Designing a minibinder against a KNR4-like protein

The target was the cell wall assembly/cell proliferation coordinating protein, a KNR4-like protein from Eubacteriales.

Target sequence: MTDIIKVINSKDGVIHGKETNENEIKQAELELGLRFADDYRNYIKQFGCMVIGSREITGISSQENYNVVSTTKAQRNYNKNIPENSYVIEQLNIDGIIIWQSSNGEVFQTSPNTAPMKIADSLVEYIQSL

Starting minibinder, 64 residues: QEEERLLEAERESYRDAAELSPEDFSYQHNGKKGSGSDLKEAIKKLRERREEILERRIARLAAQ

Here is the predicted structure of the unmutated complex.
Amino acid sequence: MTDIIKVINSKDGVIHGKETNENEIKQAELELGLRFADDYRNYIKQFGCMVIGSREITGISSQENYNVVSTTKAQRNYNKNIPENSYVIEQLNIDGIIIWQSSNGEVFQTSPNTAPMKIADSLVEYIQSL
Amino acid sequence: QEEERLLEAERESYRDAAELSPEDFSYQHNGKKGSGSDLKEAIKKLRERREEILERRIARLAAQ
């Protein structure tokens, strides 16, 4: 059992998707050309994707705005200043703010025309702050 | 006019992206599965918040 599952289970209310299998996760990594951090992988395995309050966290989902592959590819096309080896974990829909996690676990925020800014050391830390 | 078309396209795009299919999602509270009515209420609250954000964005675009 991982810390991310305990953190999510401690939340007052969570809308979440379906469990995902290892093949679905590996396919998403292949399509993005990167590896997911361990806490993100464990989260999507059990939850698919989720909403905590009004915060919409990506994962594996048929809904494009909750799908990590489609959202990351879209942002790679729009933004020049994305963090290396990173995937989109949240689109805040406010002033173009995007939250990313890198393969090493670090969490970054980007705005249009700004360099990525590290905001957490892990998904666990980020989700705890919500 | 062109502004109205842009505003309507923005509404349609955000509205579509915000739709959650209740049959594909679940709700939990403190790690325990919630009822179907809990899920529907949570989706309703999320939709209300998304519409609020959309209206603020449309207002900003219209003011430009």

All structures and outcomes here were computed predictions, and none was measured in an experiment.

The first variant, A42->M in the binder's second helix, gave a predicted loss. Alanine had rested against the target's I15, and methionine did the same, while the binder's L46 picked up a contact with target S54. The longer side chain found no new partner, which suggested that a small one already filled the space. The starting design remained the running best.

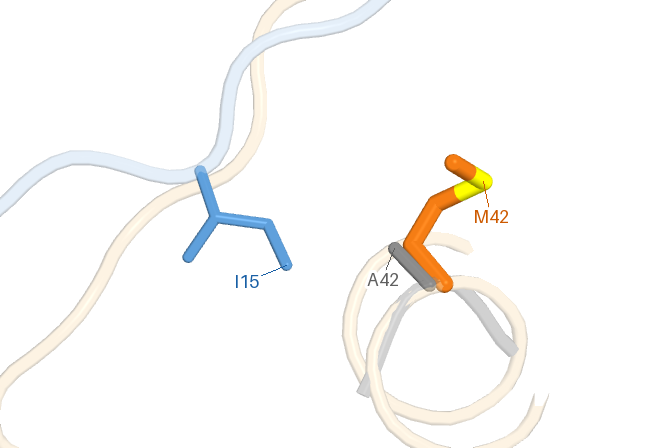
A42->M beside target I15, with the old side chain in gray, the new one in orange and the target in blue. Each close-up shows one of several predicted models, with close polar atoms joined by dashes; the description keeps to bonds found in a majority of the models.

F25->Q/H29->Y/R50->H brought a large predicted loss, and the binder could no longer be placed reliably. Its loop residue F25 had nestled among target I15, H16, G17, C49 and Q63, its H29 had hydrogen-bonded to target D12, and its R50 had formed a salt bridge with target E56. Disturbing any of these could have been costly.

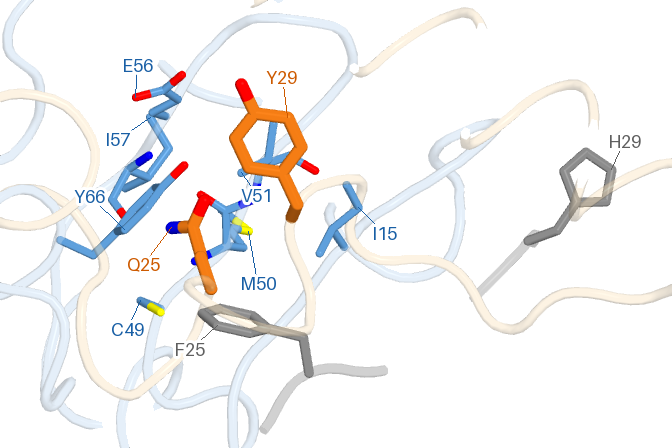
F25->Q and H29->Y laid onto the earlier design's pose, with target residues including I15, C49 and Y66.

Q28->E, in the binder's strand, came out as a predicted loss. Glutamate kept the backbone hydrogen bond to target V14 and added a hydrogen bond to target H16, but gave up the bond to target N9 and the packing against target F47. Glutamine's amide can both donate and accept hydrogen bonds, which may have suited this spot better than a carboxylate that only accepts.

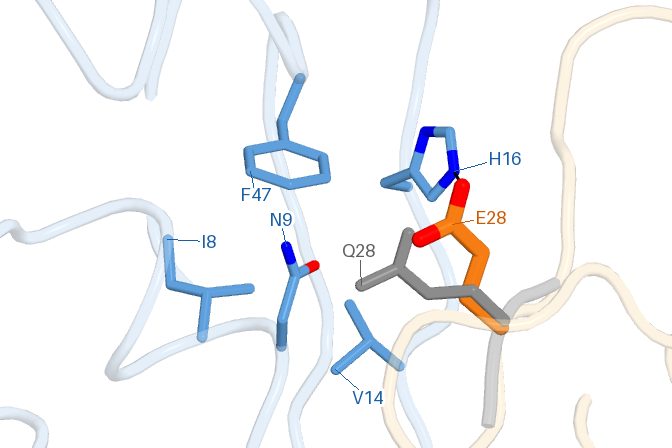
Q28->E among target I8, N9, V14, H16 and F47.

With F25->E/S26->Q/Q28->E, the predicted loss was large, and no dependable pose emerged. The binder's S26 and Q28 had paired their backbones with target H16 and V14, just beyond the F25 ring. Q28->E had already been unfavorable alone, and putting a charge where that ring had sat plausibly made matters worse.

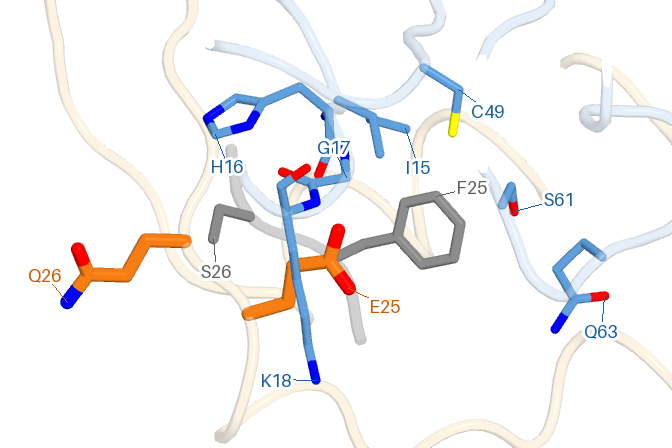
F25->E and S26->Q overlaid on the earlier pose, with target residues including I15, H16, C49 and Q63.

E12->V, in the first helix, produced a predicted gain and became the running best. Neither side chain held a steady contact with the target, so direct contacts did not explain it. Nearby, binder L6 met target D95, and binder S13 replaced Y14 against target N93; in the second helix, L46 reached target S54. Removing a negative charge may have let the first helix settle differently against an acidic surface.

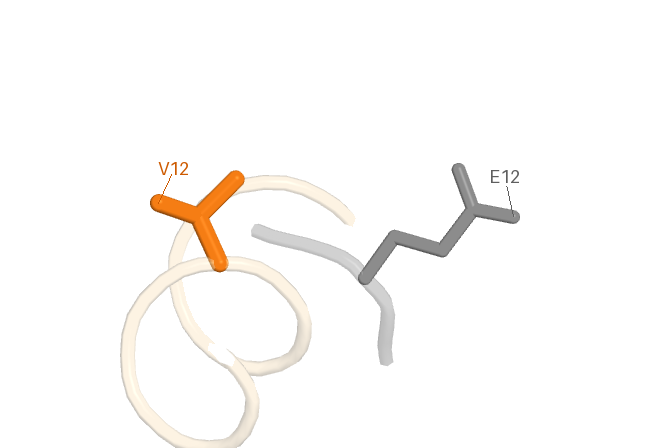
E12->V, with the old binder laid onto the new pose and no target residue close enough to draw.

Built on that design, F25->W/N30->K/I53->K registered a predicted loss. Tryptophan kept all of phenylalanine's neighbors, and K30 added a salt bridge to target D12. In the second helix, however, position 53 traded packing against target I94 for a hydrogen bond to the backbone of target L92, and the first helix let go of target D95 and N93. The new polar bonds apparently did not make up for what went missing.

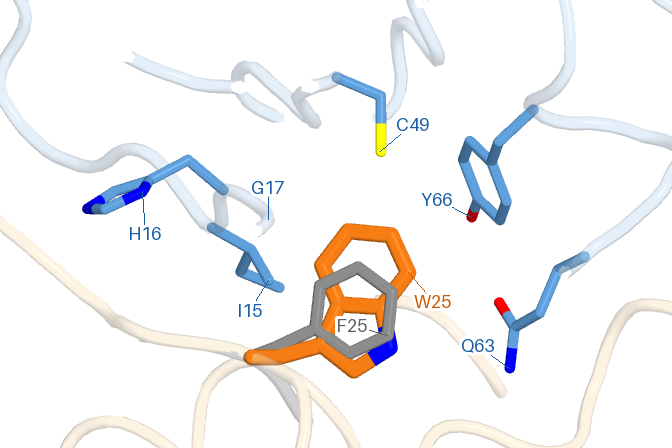
F25->W among target I15, H16, G17, C49, Q63 and Y66.

A predicted loss followed L6->E in the first helix. Leucine had leaned on target D95, whereas glutamate found no lasting partner, perhaps because the acids repelled each other. The second helix was affected too: its R50 lost hydrogen bonds to the target backbone at S54 and L92, and its I53 left target I94.

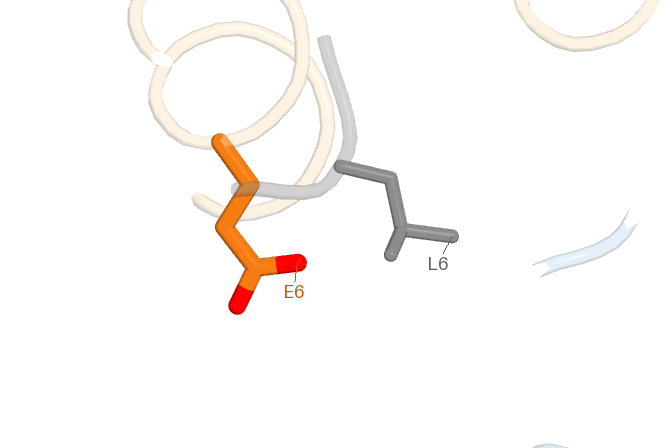
L6->E, with the old binder laid onto the new pose and no target residue within drawing range.

The loop substitution N30->S led to a predicted loss. Serine preserved asparagine's backbone hydrogen bond with target K11 and nothing else shifted, so the contacts left this result unexplained.

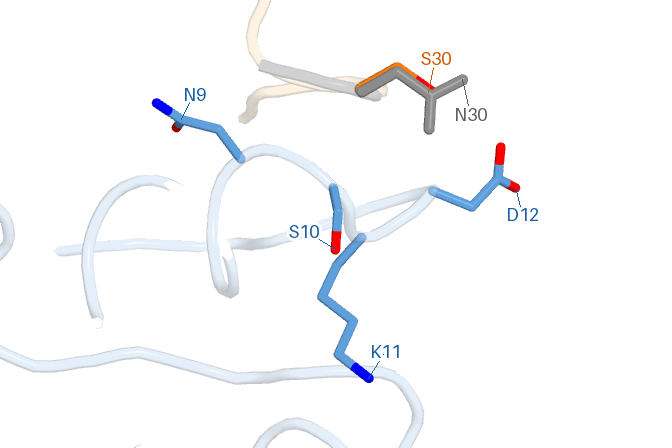
N30->S next to target N9, S10, K11 and D12.

A9->N/L20->M/F25->W delivered a large predicted gain and became the running best. The binder's new N9 only grazed target Q75 and Q91, and its M20 lay against target Y66 as leucine had. W25 occupied the old phenylalanine site and hydrogen-bonded to target Q63, something an indole NH can do and a phenyl ring cannot.

The first helix also changed partners: V12 met target E64 and N65, and S13 switched from target N93 to E56. Binder L39, meanwhile, lost contact with target I15. Since F25->W had also appeared in a losing combination, the credit belonged to the set as a whole.

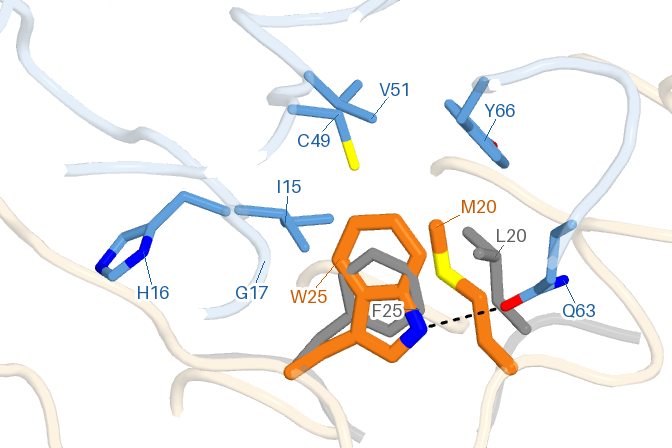
F25->W and L20->M with target residues including I15, C49, Q63 and Y66.

Next came E10->P/E19->G/Y27->K, a large predicted loss that left no credible pose. In the first helix, E10 had touched target N93 and E19 had skimmed target Q63; in the strand, Y27 had covered target G13, V14 and I15. Proline and glycine both tend to destabilize helices, and lysine lacks tyrosine's flat face, so both fold and interface may have suffered.

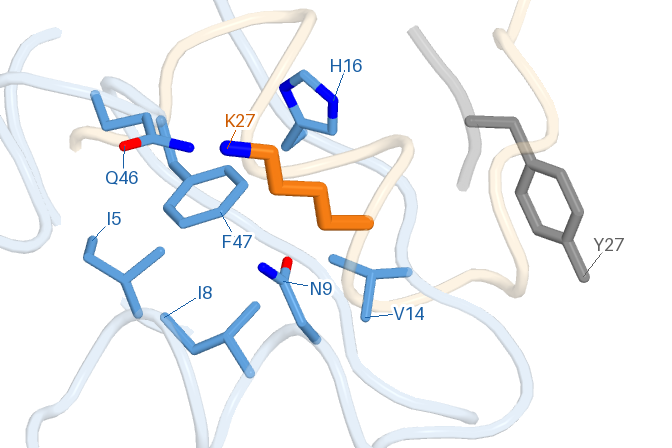
Y27->K placed on the earlier pose, with target residues including I8, N9, V14 and F47.

V12->I/S26->L/A42->F also ended in a large predicted loss, with the binder's placement uncertain. Each substitution enlarged a side chain already touching the target: V12 at target E64 and N65, S26 at target H16, and A42 at target I15. Crowding was a reasonable guess, consistent with the earlier methionine at position 42.

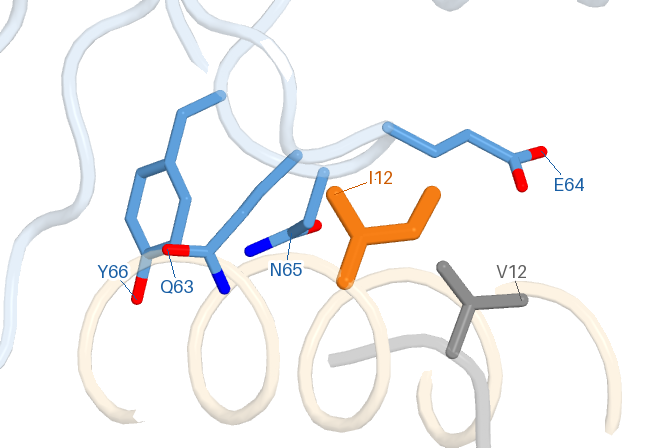
V12->I superimposed on the earlier pose, near target Q63, E64, N65 and Y66.

For D24->P/I43->L/R49->W, the result was a large predicted loss. Proline reduced the loop's salt bridge with target K18 to simple packing. In the second helix, L43 and W49 made fuller contact with target I15 and S54, respectively. Yet binder E2, R5 and E10 came away from target P112, Y78 and N93, although binder L6 reached Y78. Closer packing locally did not amount to a better interface overall.

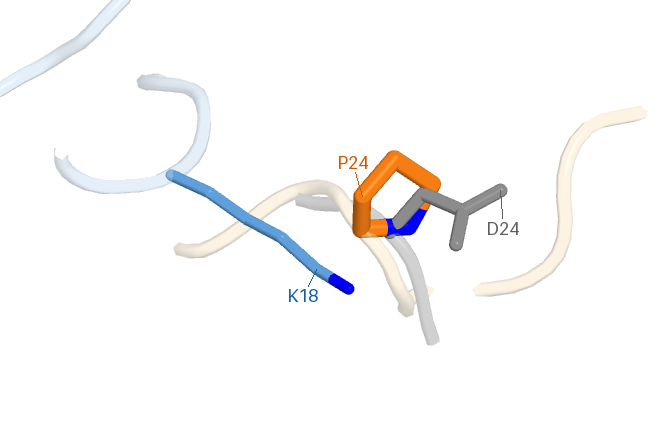
D24->P beside target K18.

R5->Y/E10->K/Y27->F incurred a large predicted loss. Y5 only brushed target Y78, where arginine had packed, while K10 hydrogen-bonded to target N93 and F27 kept tyrosine's neighbors. Elsewhere, binder E2, S13 and M20 lost their contacts with target P112, E56 and Y66. That pattern hinted at a poorly seated first helix without singling out a substitution.

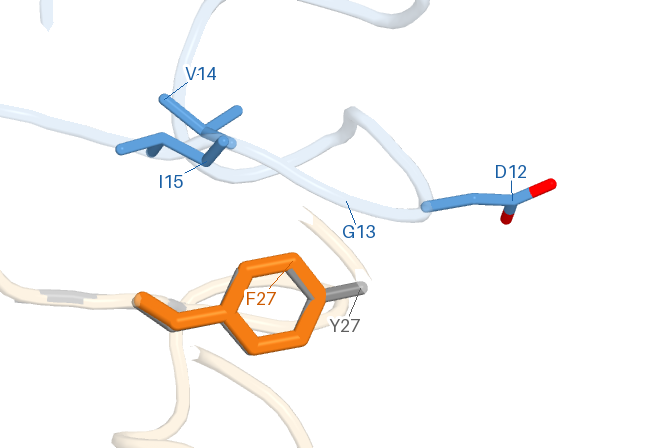
Y27->F against target D12, G13, V14 and I15.

A large predicted loss accompanied R15->H/D24->S/Y27->W. Tryptophan covered the same target stretch as tyrosine, but the salt bridges from binder R15 to target E64 and from binder D24 to target K18 both disappeared. Histidine is shorter than arginine and mostly neutral, and serine is uncharged, so weaker charge pairing was a plausible cause.

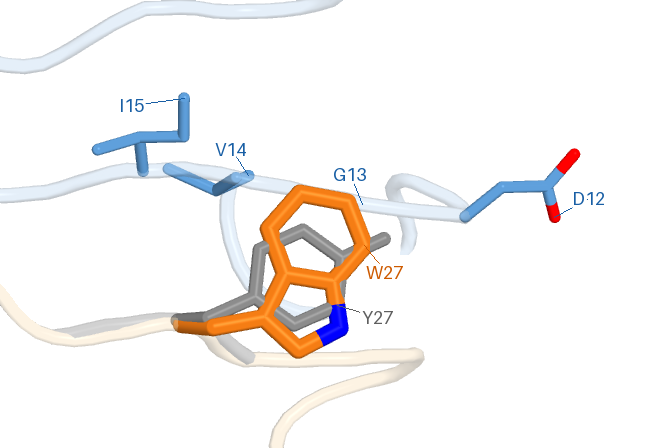
Y27->W alongside target D12, G13, V14 and I15.

S26->D/Y27->R/R49->K resulted in a large predicted loss and no trustworthy pose. Binder R49 had made only glancing contact with target S54, and lysine kept its charge. Suspicion therefore fell more on the strand, where charged side chains replaced those lying along target G13 through H16, though neither substitution was tested alone.

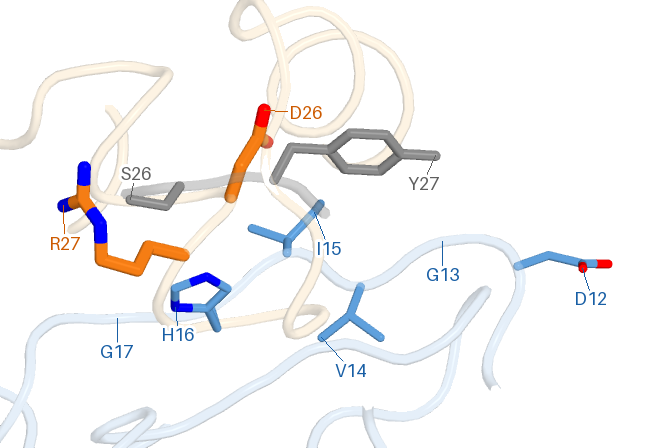
Y27->R and S26->D laid onto the earlier pose, beside target D12 through G17.

S13->Q/E19->K/N30->K earned a predicted gain and took over as the running best. Where serine had bonded to target E56, the longer Q13 packed against target N65 and hydrogen-bonded to target N93 and the backbone of Q91. K19 stayed at the fringe near target Q63, and K30 again formed a salt bridge with target D12 while keeping its backbone bond to target K11.

In the second helix, L46, R49 and R50 gained contacts with target E56, S54 and N93, respectively. Binder R50 lost its packing against target E56, and binder D24 its salt bridge to target K18, so that bridge appeared dispensable. N30->K had earlier been part of a loss and could not be credited alone.

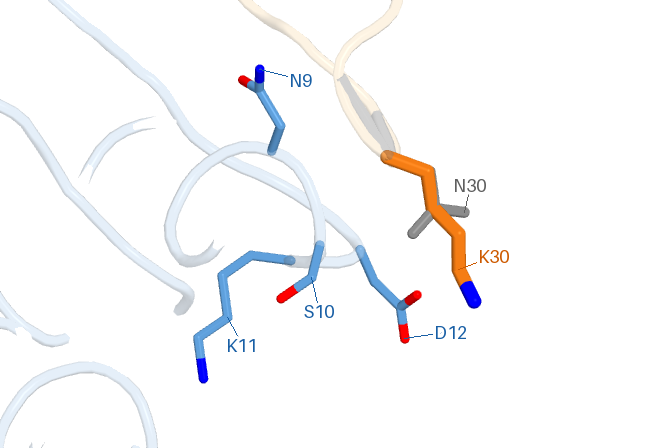
N30->K near target N9, S10, K11 and D12.

N9->E, in the binder's first helix, left the prediction essentially unchanged. Glutamate packed against target Q91, which asparagine had scarcely reached, and binder Q28 picked up target F47. The added contacts brought no clear benefit, and the running best kept its asparagine.

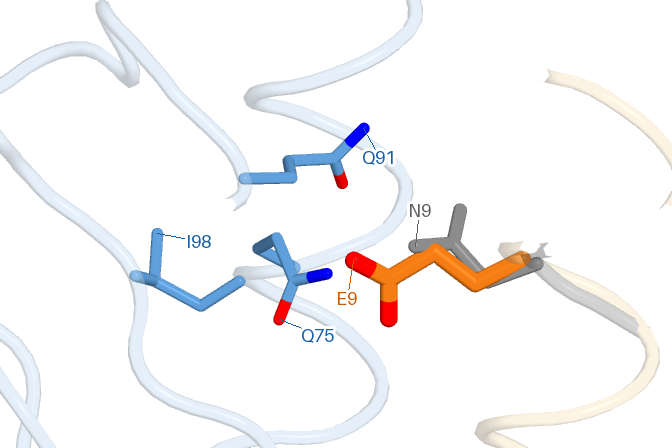
Binder N9->E with target Q75, Q91 and I98.

The best design overall carried A9->N/E12->V/S13->Q/E19->K/L20->M/F25->W/N30->K. It showed a large predicted gain over the start, with a confidently modelled interface.

Final sequence: QEEERLLENERVQYRDAAKMSPEDWSYQHKGKKGSGSDLKEAIKKLRERREEILERRIARLAAQ

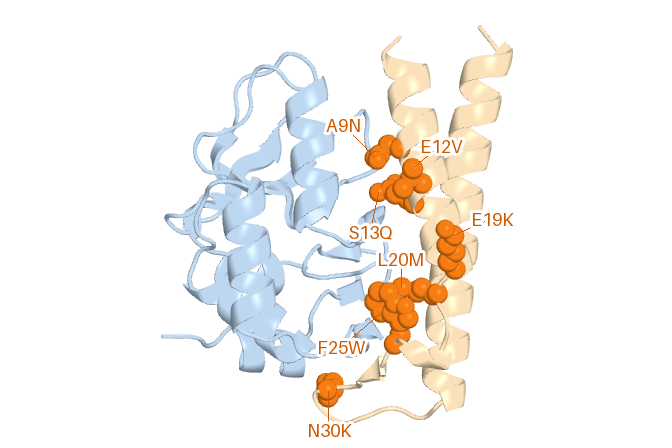
The whole final complex, with the target in pale blue, the binder in pale orange and side chains that differ from the start as orange spheres.

The predictions favored a binder whose strand and following loop paired with the target's backbone, through binder S26, Q28, K30 and G31 against target H16, V14, K11 and N9. Around target I15, they favored an aromatic side chain at binder position 25, tyrosine at 27, nonpolar residues at 20 and 39, and a small alanine at 42. Glutamine did better than glutamate at 28, while binder H29 and K30 offered a hydrogen bond and a positive charge to target D12.

The helices of the best design supplied much of the polar matching. Binder Q13 bonded to target Q91 and N93, binder D16 engaged target Q63 through Y66, and binder R50 and R60 paired with target E56 and D95. Binder L46 added nonpolar packing against target V51, and valine in place of glutamate at position 12 was the only substitution to give a predicted gain by itself.

The clearest things to avoid in the binder were glutamate at 6, 12 or 28, methionine at 42 and serine at 30. Large predicted losses also came with every variant that put a nonaromatic polar residue at 25 or replaced S26 or Y27. Those substitutions always came with others, so the evidence was less direct, but the predictions favored keeping the strand and its aromatic side chains intact.